# A nanobody against a Desulfurococcaceae nucleotidyltransferase domain, change by change

The surface covered by this nanobody was mostly helical, with exposed hydrophobic side chains set among charged ones and a short strand alongside. It belonged to a nucleotidyltransferase domain-containing protein from Desulfurococcaceae. None of these binders was made or assayed; the structures and binding effects were all computed.

Target sequence: MEKLELLKRWREFSLIVAKAAKEILRDSLKAVYVVGSIAEGKATVYSDIDIAIVVNSIELKNIDVAIDIKLKAEELGLPINTPLDIKIITEDEFRKYLGKIYRKAIEIQIDGKQQLSEHL

Starting nanobody: QVQLVESGGGLVQPGGSLRLSCAASGSTSGSSSMGWYRQAPGKQRELVAHIYIIGTTDYADSVKGRFTISRDNAKNTVYLQMNSLKPEDTAVYYCNERRALSRGGRVTLAGTYTSWGQGTQVTVSS

A model of the two together, with the target as the first chain:
Amino acid sequence: MEKLELLKRWREFSLIVAKAAKEILRDSLKAVYVVGSIAEGKATVYSDIDIAIVVNSIELKNIDVAIDIKLKAEELGLPINTPLDIKIITEDEFRKYLGKIYRKAIEIQIDGKQQLSEHL
Amino acid sequence: QVQLVESGGGLVQPGGSLRLSCAASGSTSGSSSMGWYRQAPGKQRELVAHIYIIGTTDYADSVKGRFTISRDNAKNTVYLQMNSLKPEDTAVYYCNERRALSRGGRVTLAGTYTSWGQGTQVTVSS
Repeated sequence: MEKLELLKRWREFSLIVAKAAKEILRDSLKAVYVVGSIAEGKATVYSDIDIAIVVNSIELKNIDVAIDIKLKAEELGLPINTPLDIKIITEDEFRKYLGKIYRKAIEIQIDGKQQLSEHL
Repeated sequence: QVQLVESGGGLVQPGGSLRLSCAASGSTSGSSSMGWYRQAPGKQRELVAHIYIIGTTDYADSVKGRFTISRDNAKNTVYLQMNSLKPEDTAVYYCNERRALSRGGRVTLAGTYTSWGQGTQVTVSS
């Protein structure tokens, strides 16, 4: 019941997570996508909000990055019990996954982030 | 259970400096986000600074350029260097530590710990 209400608000929550990802990763963040069952329109009460965080370095593929993003998102207003699955992937991995395990991907647009990618 | 012990507070004149320390101890090791909050009488507790596991820092606008958060992971200690202190910085300063639960190396289920210290008084008085 509570989980289902959280899943209905996936657009709102994915935007919060994307803003958190930008604040944690700054110019190392390339893009944020919702993937999985929500992106495919097949979500159930058992679904998670699957978020792919695309980064510019394989060294950023670690659990500490995902933890920091979750903690920052909670500070920005994300409910603590939001059913998230945060995945850190590279641009190359995203290209390989699109059309395969990521049958659909919904890009989350973040206001005011674009100038940072030009410097690193 | 993590226990947090703040130190370094005191009475200081405007324009002065203090360095707060917060030592974490307890049964849980591993990475965490740590931060400083403050609460003045009659006001809500507010964020001063955070340092995240990967080293990213956030500051409240009112302290940017004057305060610096840092940590020593080997000592499980976070510091707040407070320069150019003003009377409006007068408050009880609290350290916190936040951890997210993970499962199978993924951050897929909701769950966080937040631990708070007992606080240390900073008084900036002319």

Numbering ran sequentially along each chain, with no antibody scheme. Every change was made in the binder, and each trial was compared with the parent sequence, meaning the best design up to that point.

## CDR2 and the helical face

Trial 1 examined Y52L/R99Y/T112I. Predicted binding was greatly diminished. Binder Y52 had rested against target I24, D68 and K72 while hydrogen bonding to E75. Binder T112 had leaned on target L71, which R99 only grazed. The variant could not be placed reliably. Leucine lacks tyrosine's ring and hydroxyl, making Y52L a reasonable suspect, though it was not isolated.

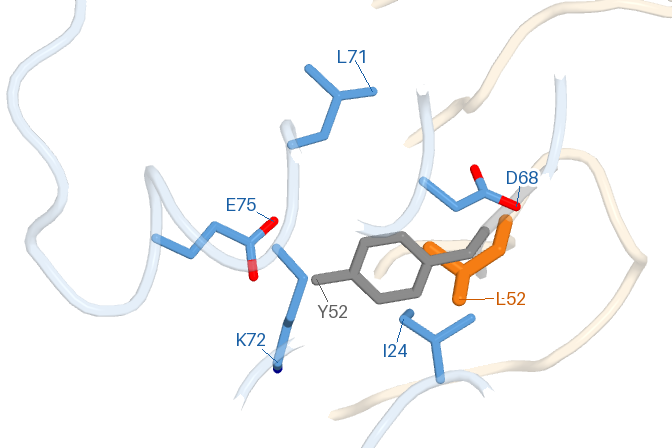
Y52L beside target I24, D68, K72 and E75, with the old side chain gray, the new one orange and target residues blue. Each close-up shows one of several predicted models, with close polar atoms joined by dashes; the text goes by what most predictions agree on, which may be fewer bonds.

Given I53R in trial 2, modelled binding dropped. Binder I53 had lain against target D64, I67 and D68. Arginine kept the backbone hydrogen bond to D68 and added a salt bridge to D64, but left I67, and the backbone hydrogen bond between binder T57 and target R26 disappeared. A compact hydrophobe may have suited this helix better than a long charged chain that is costly to desolvate.

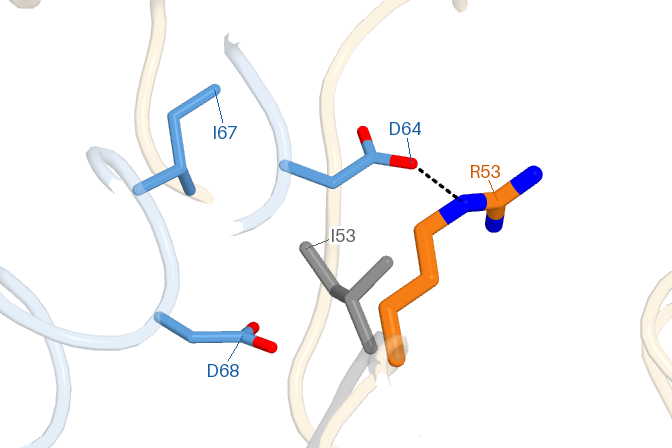
I53R next to target D64, I67 and D68.

Carrying S31G/Y52R in trial 3, the nanobody was predicted to bind far more weakly than the parent sequence. No dependable arrangement of the complex emerged. Binder S31 had only brushed target D64, so the well-embedded tyrosine seemed the greater loss, even with arginine offering charge to the nearby acids.

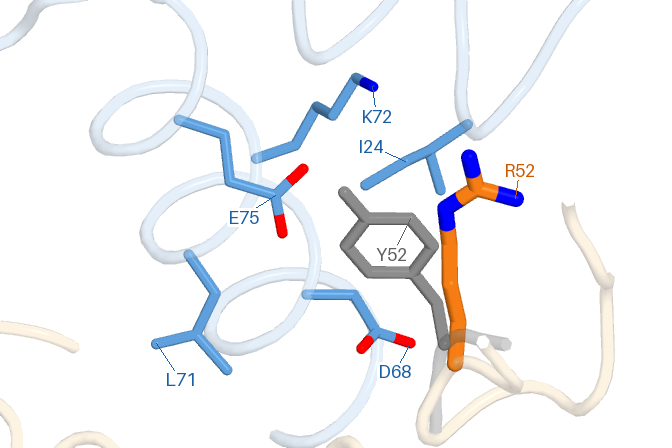
Y52R among target I24, D68, K72 and E75.

Trial 4 tried Y52L/I53T, and computed binding was sharply reduced. Together the original side chains had covered target I24 and the helix from D64 to E75. Their smaller replacements presumably covered less, but the variant's position was too uncertain to read new contacts.

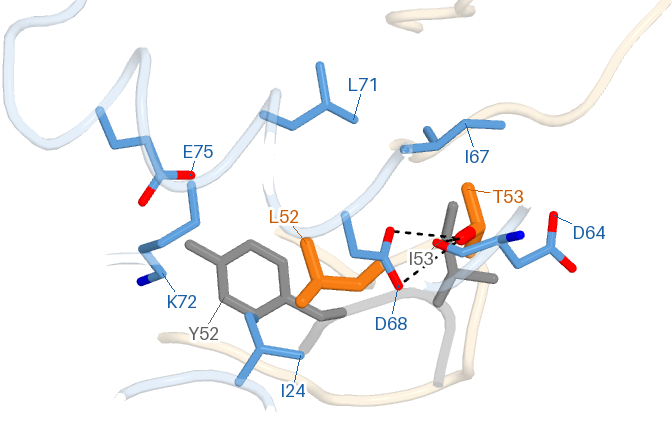
Y52L/I53T facing target I24, D64, I67, D68 and E75.

With Y52H/D58Y in trial 5, predicted binding fell steeply. Binder D58 had formed a salt bridge with target K72, though close to the like charges of E23 and E75. Tyrosine would remove attraction and repulsion alike, while histidine at 52 might not reach E75. Again, no trustworthy binding mode was found.

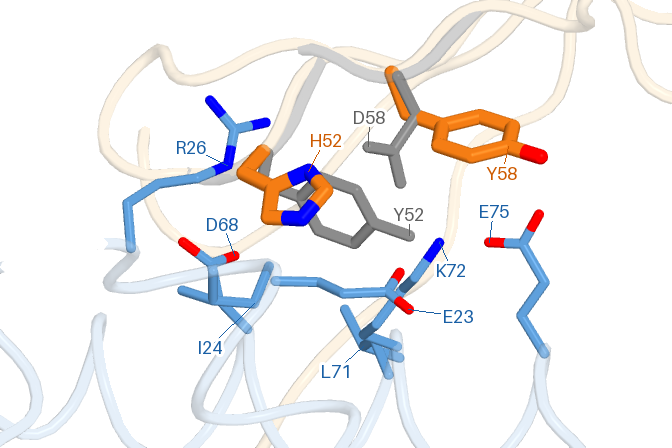
Y52H/D58Y laid onto the parent's pose, near target E23, I24, K72 and E75.

## CDR1 and CDR3, from helix to strand

Bearing S33A/R98G/T108V in trial 6, the design was a weaker predicted binder than the parent sequence. Binder R98 had lain against target L71, hydrogen bonded to its backbone and paired with E75. Glycine hardly reached L71, and A33 made only glancing contact. Binder V108 lost threonine's contact with target D85. Losing the arginine was the likeliest cost, and a new salt bridge from binder R106 to target D48 did not rescue the set.

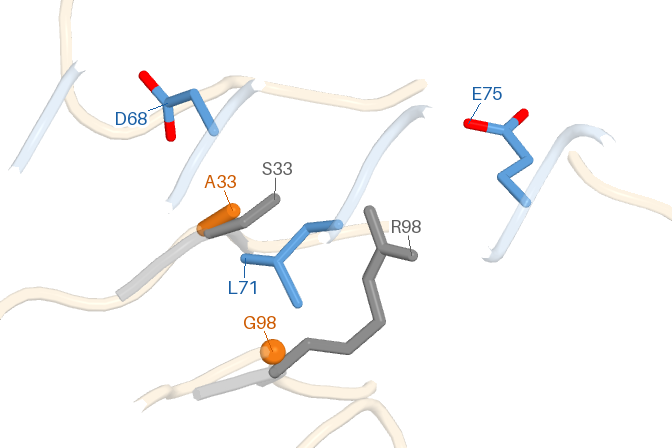
R98G and S33A near target D68, L71 and E75.

Trial 7 looked at S33T/I53R/G111F. Modelled binding was diminished. Binder T33 made fuller contact with target L71 than serine had, but R53 again gave up target I67 while bridging to D64. Binder F111 found no lasting partner where glycine had skimmed target K70 and I80. Any benefit at position 33 could have been masked.

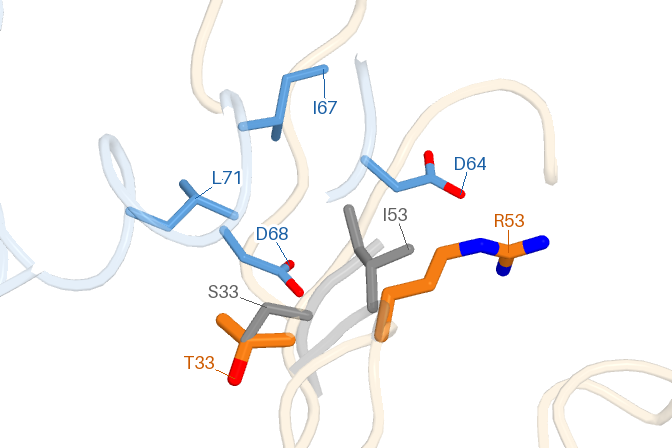
I53R and S33T along target D64, I67, D68 and L71.

Given S29F/T108R/L109F in trial 8, predicted binding rose. Binder T108 had touched target D85, whereas the longer, positive arginine reached D48 for a salt bridge, a natural match for this acidic patch. Binder F29 made no consistent contact, and F109 only skimmed target P83 and L84, much as leucine had skimmed K70 and L84. The salt bridge was the most visible explanation, though not separately tested. All three changes entered the parent sequence.

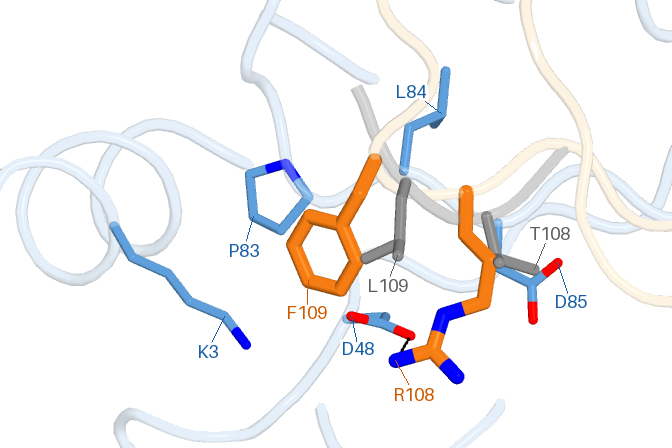
L109F and T108R by target D48, P83, L84 and D85.

Carrying V107G in trial 9, the nanobody was expected to bind more strongly than the parent sequence. Valine had sat against target I63 and A66. Glycine gave that up and formed a main-chain hydrogen bond with the backbone of target I86. Removing the branched side chain plausibly let CDR3 settle against the strand. This change was kept too.

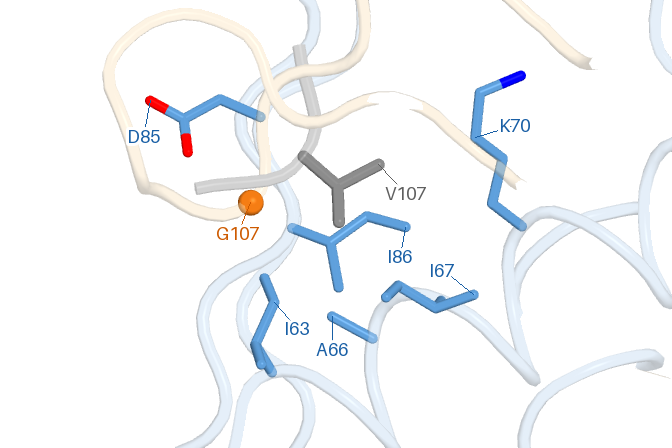
V107G amid target I63, A66, D85 and I86.

## The CDR2 tip and the strand edge

Trial 10 examined I54R/G107N, which reduced computed binding. Binder N107 retained the backbone bond to target I86 and added side-chain contact there. Binder R54 stayed on target D64 and V65 but lost isoleucine's packing with I24 and D68. The hydrogen bonds from binder T56 and T57 to target I24 and R26 also went, suggesting that this edge of CDR2 had loosened.

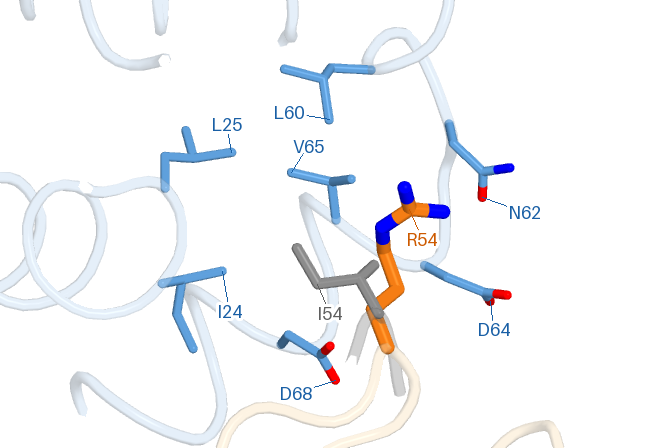
I54R near target I24, D64, V65 and D68.

With I54V/G107L in trial 11, predicted binding dropped a long way. The shorter V54 no longer reached target I24. Binder L107 preserved the backbone bond and gained hydrophobic contact with target I63 and I86. These contacts did not explain so large a fall.

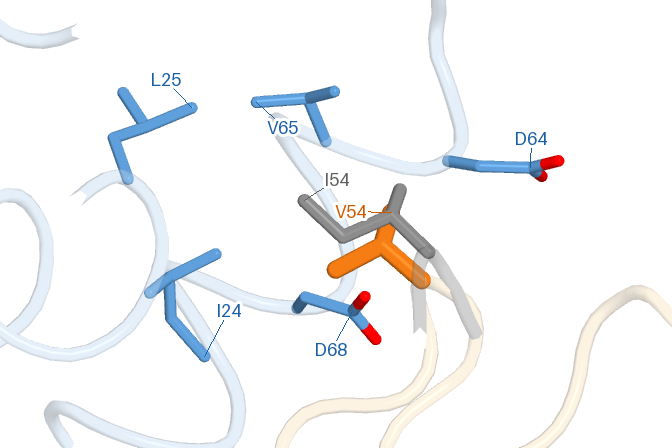
I54V beside target I24, D64, V65 and D68.

Bearing T28N/I53R/T56V in trial 12, the design was modelled as a much weaker binder than the parent sequence. Binder position 28 stayed off the target, and R53 again traded target I67 for a salt bridge to D64. Binder V56 still touched target I24 but had no hydroxyl to bond with its backbone, and the neighbouring T57 lost its bond to target R26. The CDR2 losses may have added up.

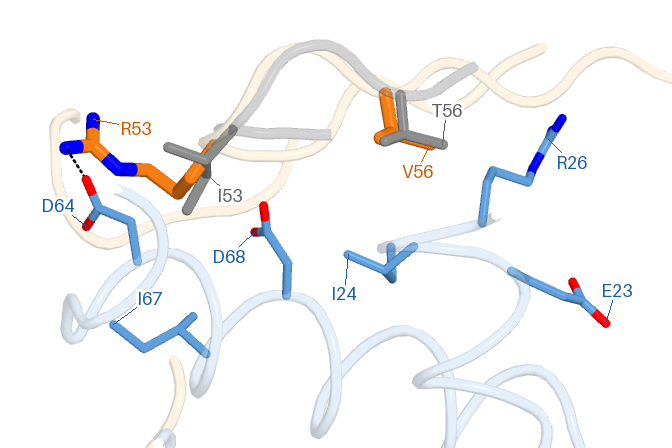
I53R and T56V with target I24, R26, D64, I67 and D68.

Trial 13 tried I54V/G107A. Predicted binding was diminished. Binder V54 again missed target I24, while A107 kept the backbone bond and nestled against target I86. Hydrogen bonds from binder H50 and Y52 to target E75, and from T57 to target R26, were lost. Since trial 11 shared I54V and fared worse, position 107 appeared to tolerate alanine better than leucine.

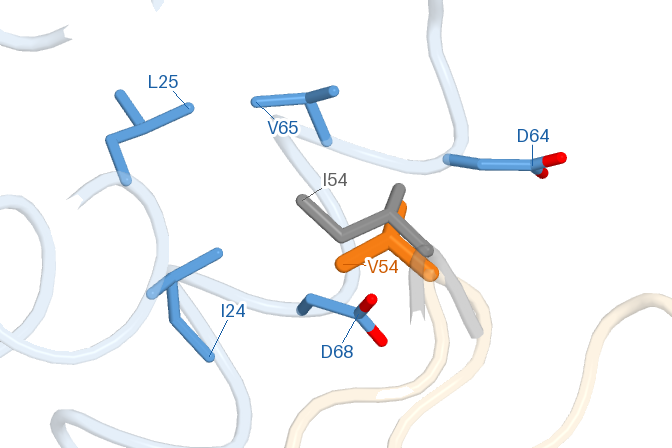
I54V facing target I24, L25, V65 and D68.

Given I53R alone on the updated parent sequence in trial 14, computed binding fell. This time arginine kept all of isoleucine's partners, including target I67, and added the salt bridge to D64. The contacts therefore did not explain the result, and losing I67 could not be the general reason. The cost of desolvating and ordering an arginine remained a possibility.

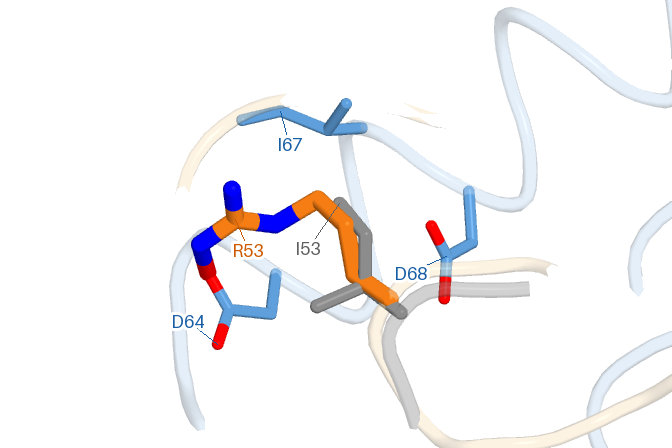
I53R against target D64, I67 and D68.

## Around target L71 and E75

Carrying S33V/G111A in trial 15, the nanobody was a stronger predicted binder than the parent sequence. Serine had scarcely met target L71, whereas valine fitted against it, giving the leucine a hydrophobic partner. Binder A111, like the glycine before it, had no stable target contact, and I54 lost its packing with target D68. The contacts pointed to V33, though alanine might have steadied CDR3. Both changes were carried forward.

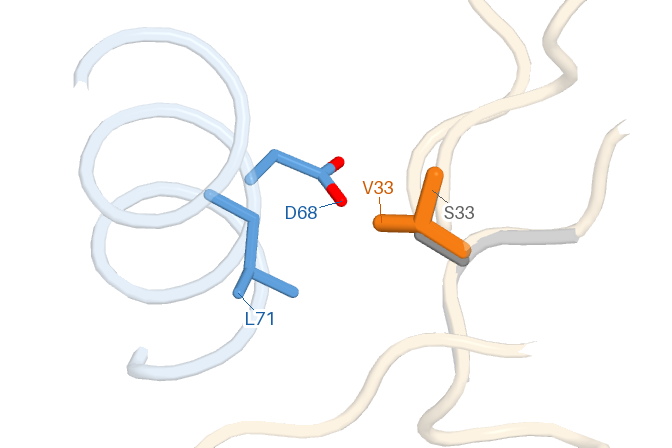
S33V next to target D68 and L71.

Trial 16 examined Y52L/R98Y/G105F. Modelled binding was greatly diminished, and the complex had no reliable geometry. Binder G105 had merely grazed target I63, but Y52 and R98 had both engaged target E75. Removing the hydroxyl at 52 and the charge at 98 together probably undermined that polar cluster.

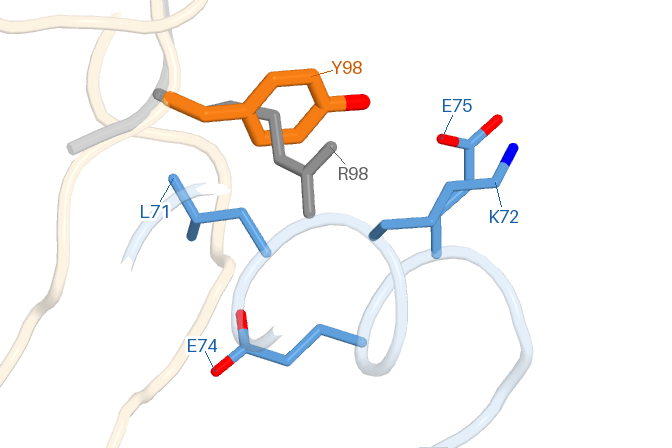
R98Y laid onto the parent's pose, by target L71, K72, E74 and E75.

Given H50Q in trial 17, predicted binding stayed about level. Glutamine kept histidine's hydrogen bond to target E75 while losing its packing there, suggesting that the ring itself mattered little. The parent sequence retained H50.

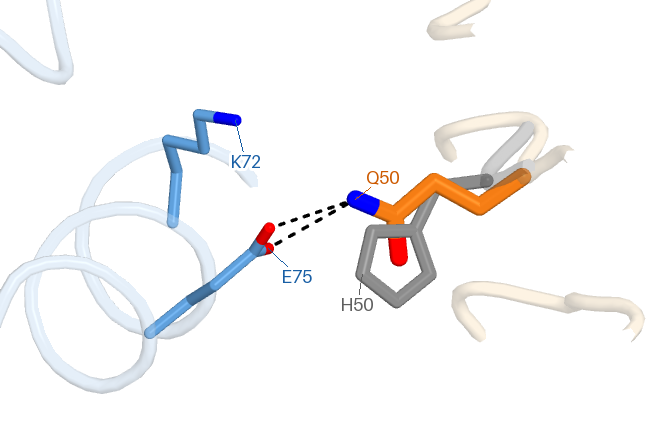
H50Q beside target K72 and E75.

Carrying R99W in trial 18, the nanobody was expected to bind much like the parent sequence. Both side chains only brushed target L71, so the large ring apparently had little to cover. Elsewhere, binder F109 gained contact with target I63, and H50 lost its hydrogen bond to target E75. The change was not adopted.

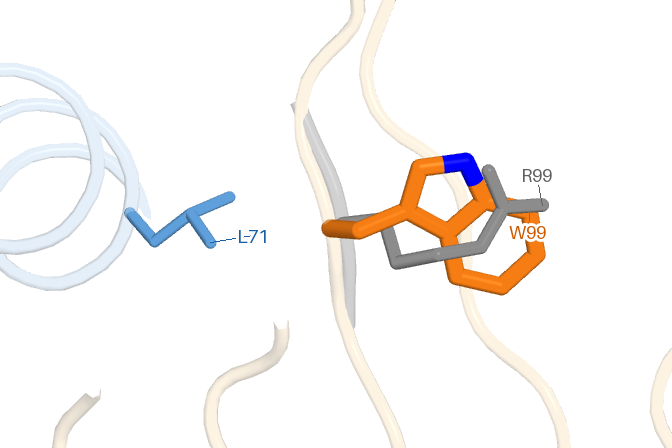
R99W near target L71.

## The whole interface

The best design came from trial 15 and carried S29F/S33V/V107G/T108R/L109F/G111A. It was predicted to bind far better than the starting nanobody, with a confidently modelled interface.

Final sequence: QVQLVESGGGLVQPGGSLRLSCAASGSTFGSSVMGWYRQAPGKQRELVAHIYIIGTTDYADSVKGRFTISRDNAKNTVYLQMNSLKPEDTAVYYCNERRALSRGGRGRFAATYTSWGQGTQVTVSS

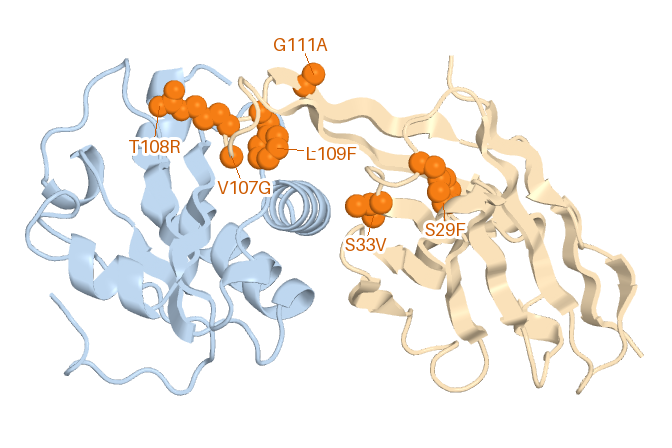
The final complex, with the target pale blue, the binder pale orange and side chains that differ from the start as orange spheres.

On the helical face, the predictions favored leaving CDR2 intact. That meant tyrosine at binder position 52 to span target I24, D68, K72 and E75, isoleucines at 53 and 54 with backbone bonds to target D68, and a hydroxyl at 56 for the backbone of target I24. Around target L71 and E75, the preferred designs had a small hydrophobe at 33 and arginine at 98, with either histidine or glutamine at 50.

Toward the strand, the predictions favored glycine at binder position 107, paired with the backbone of target I86. In the final model, binder R108 bridged target D48 and D85, while F109 covered target A66, I67 and K70, a surface first occupied by binder V107. Of the retained changes, only V107G was tested alone.

The predictions argued against arginine at binder position 53, despite its salt bridge, and against bulk at 107. They also disfavored every combination that replaced binder Y52, I54, T56 or R98, most severely and consistently those that removed Y52.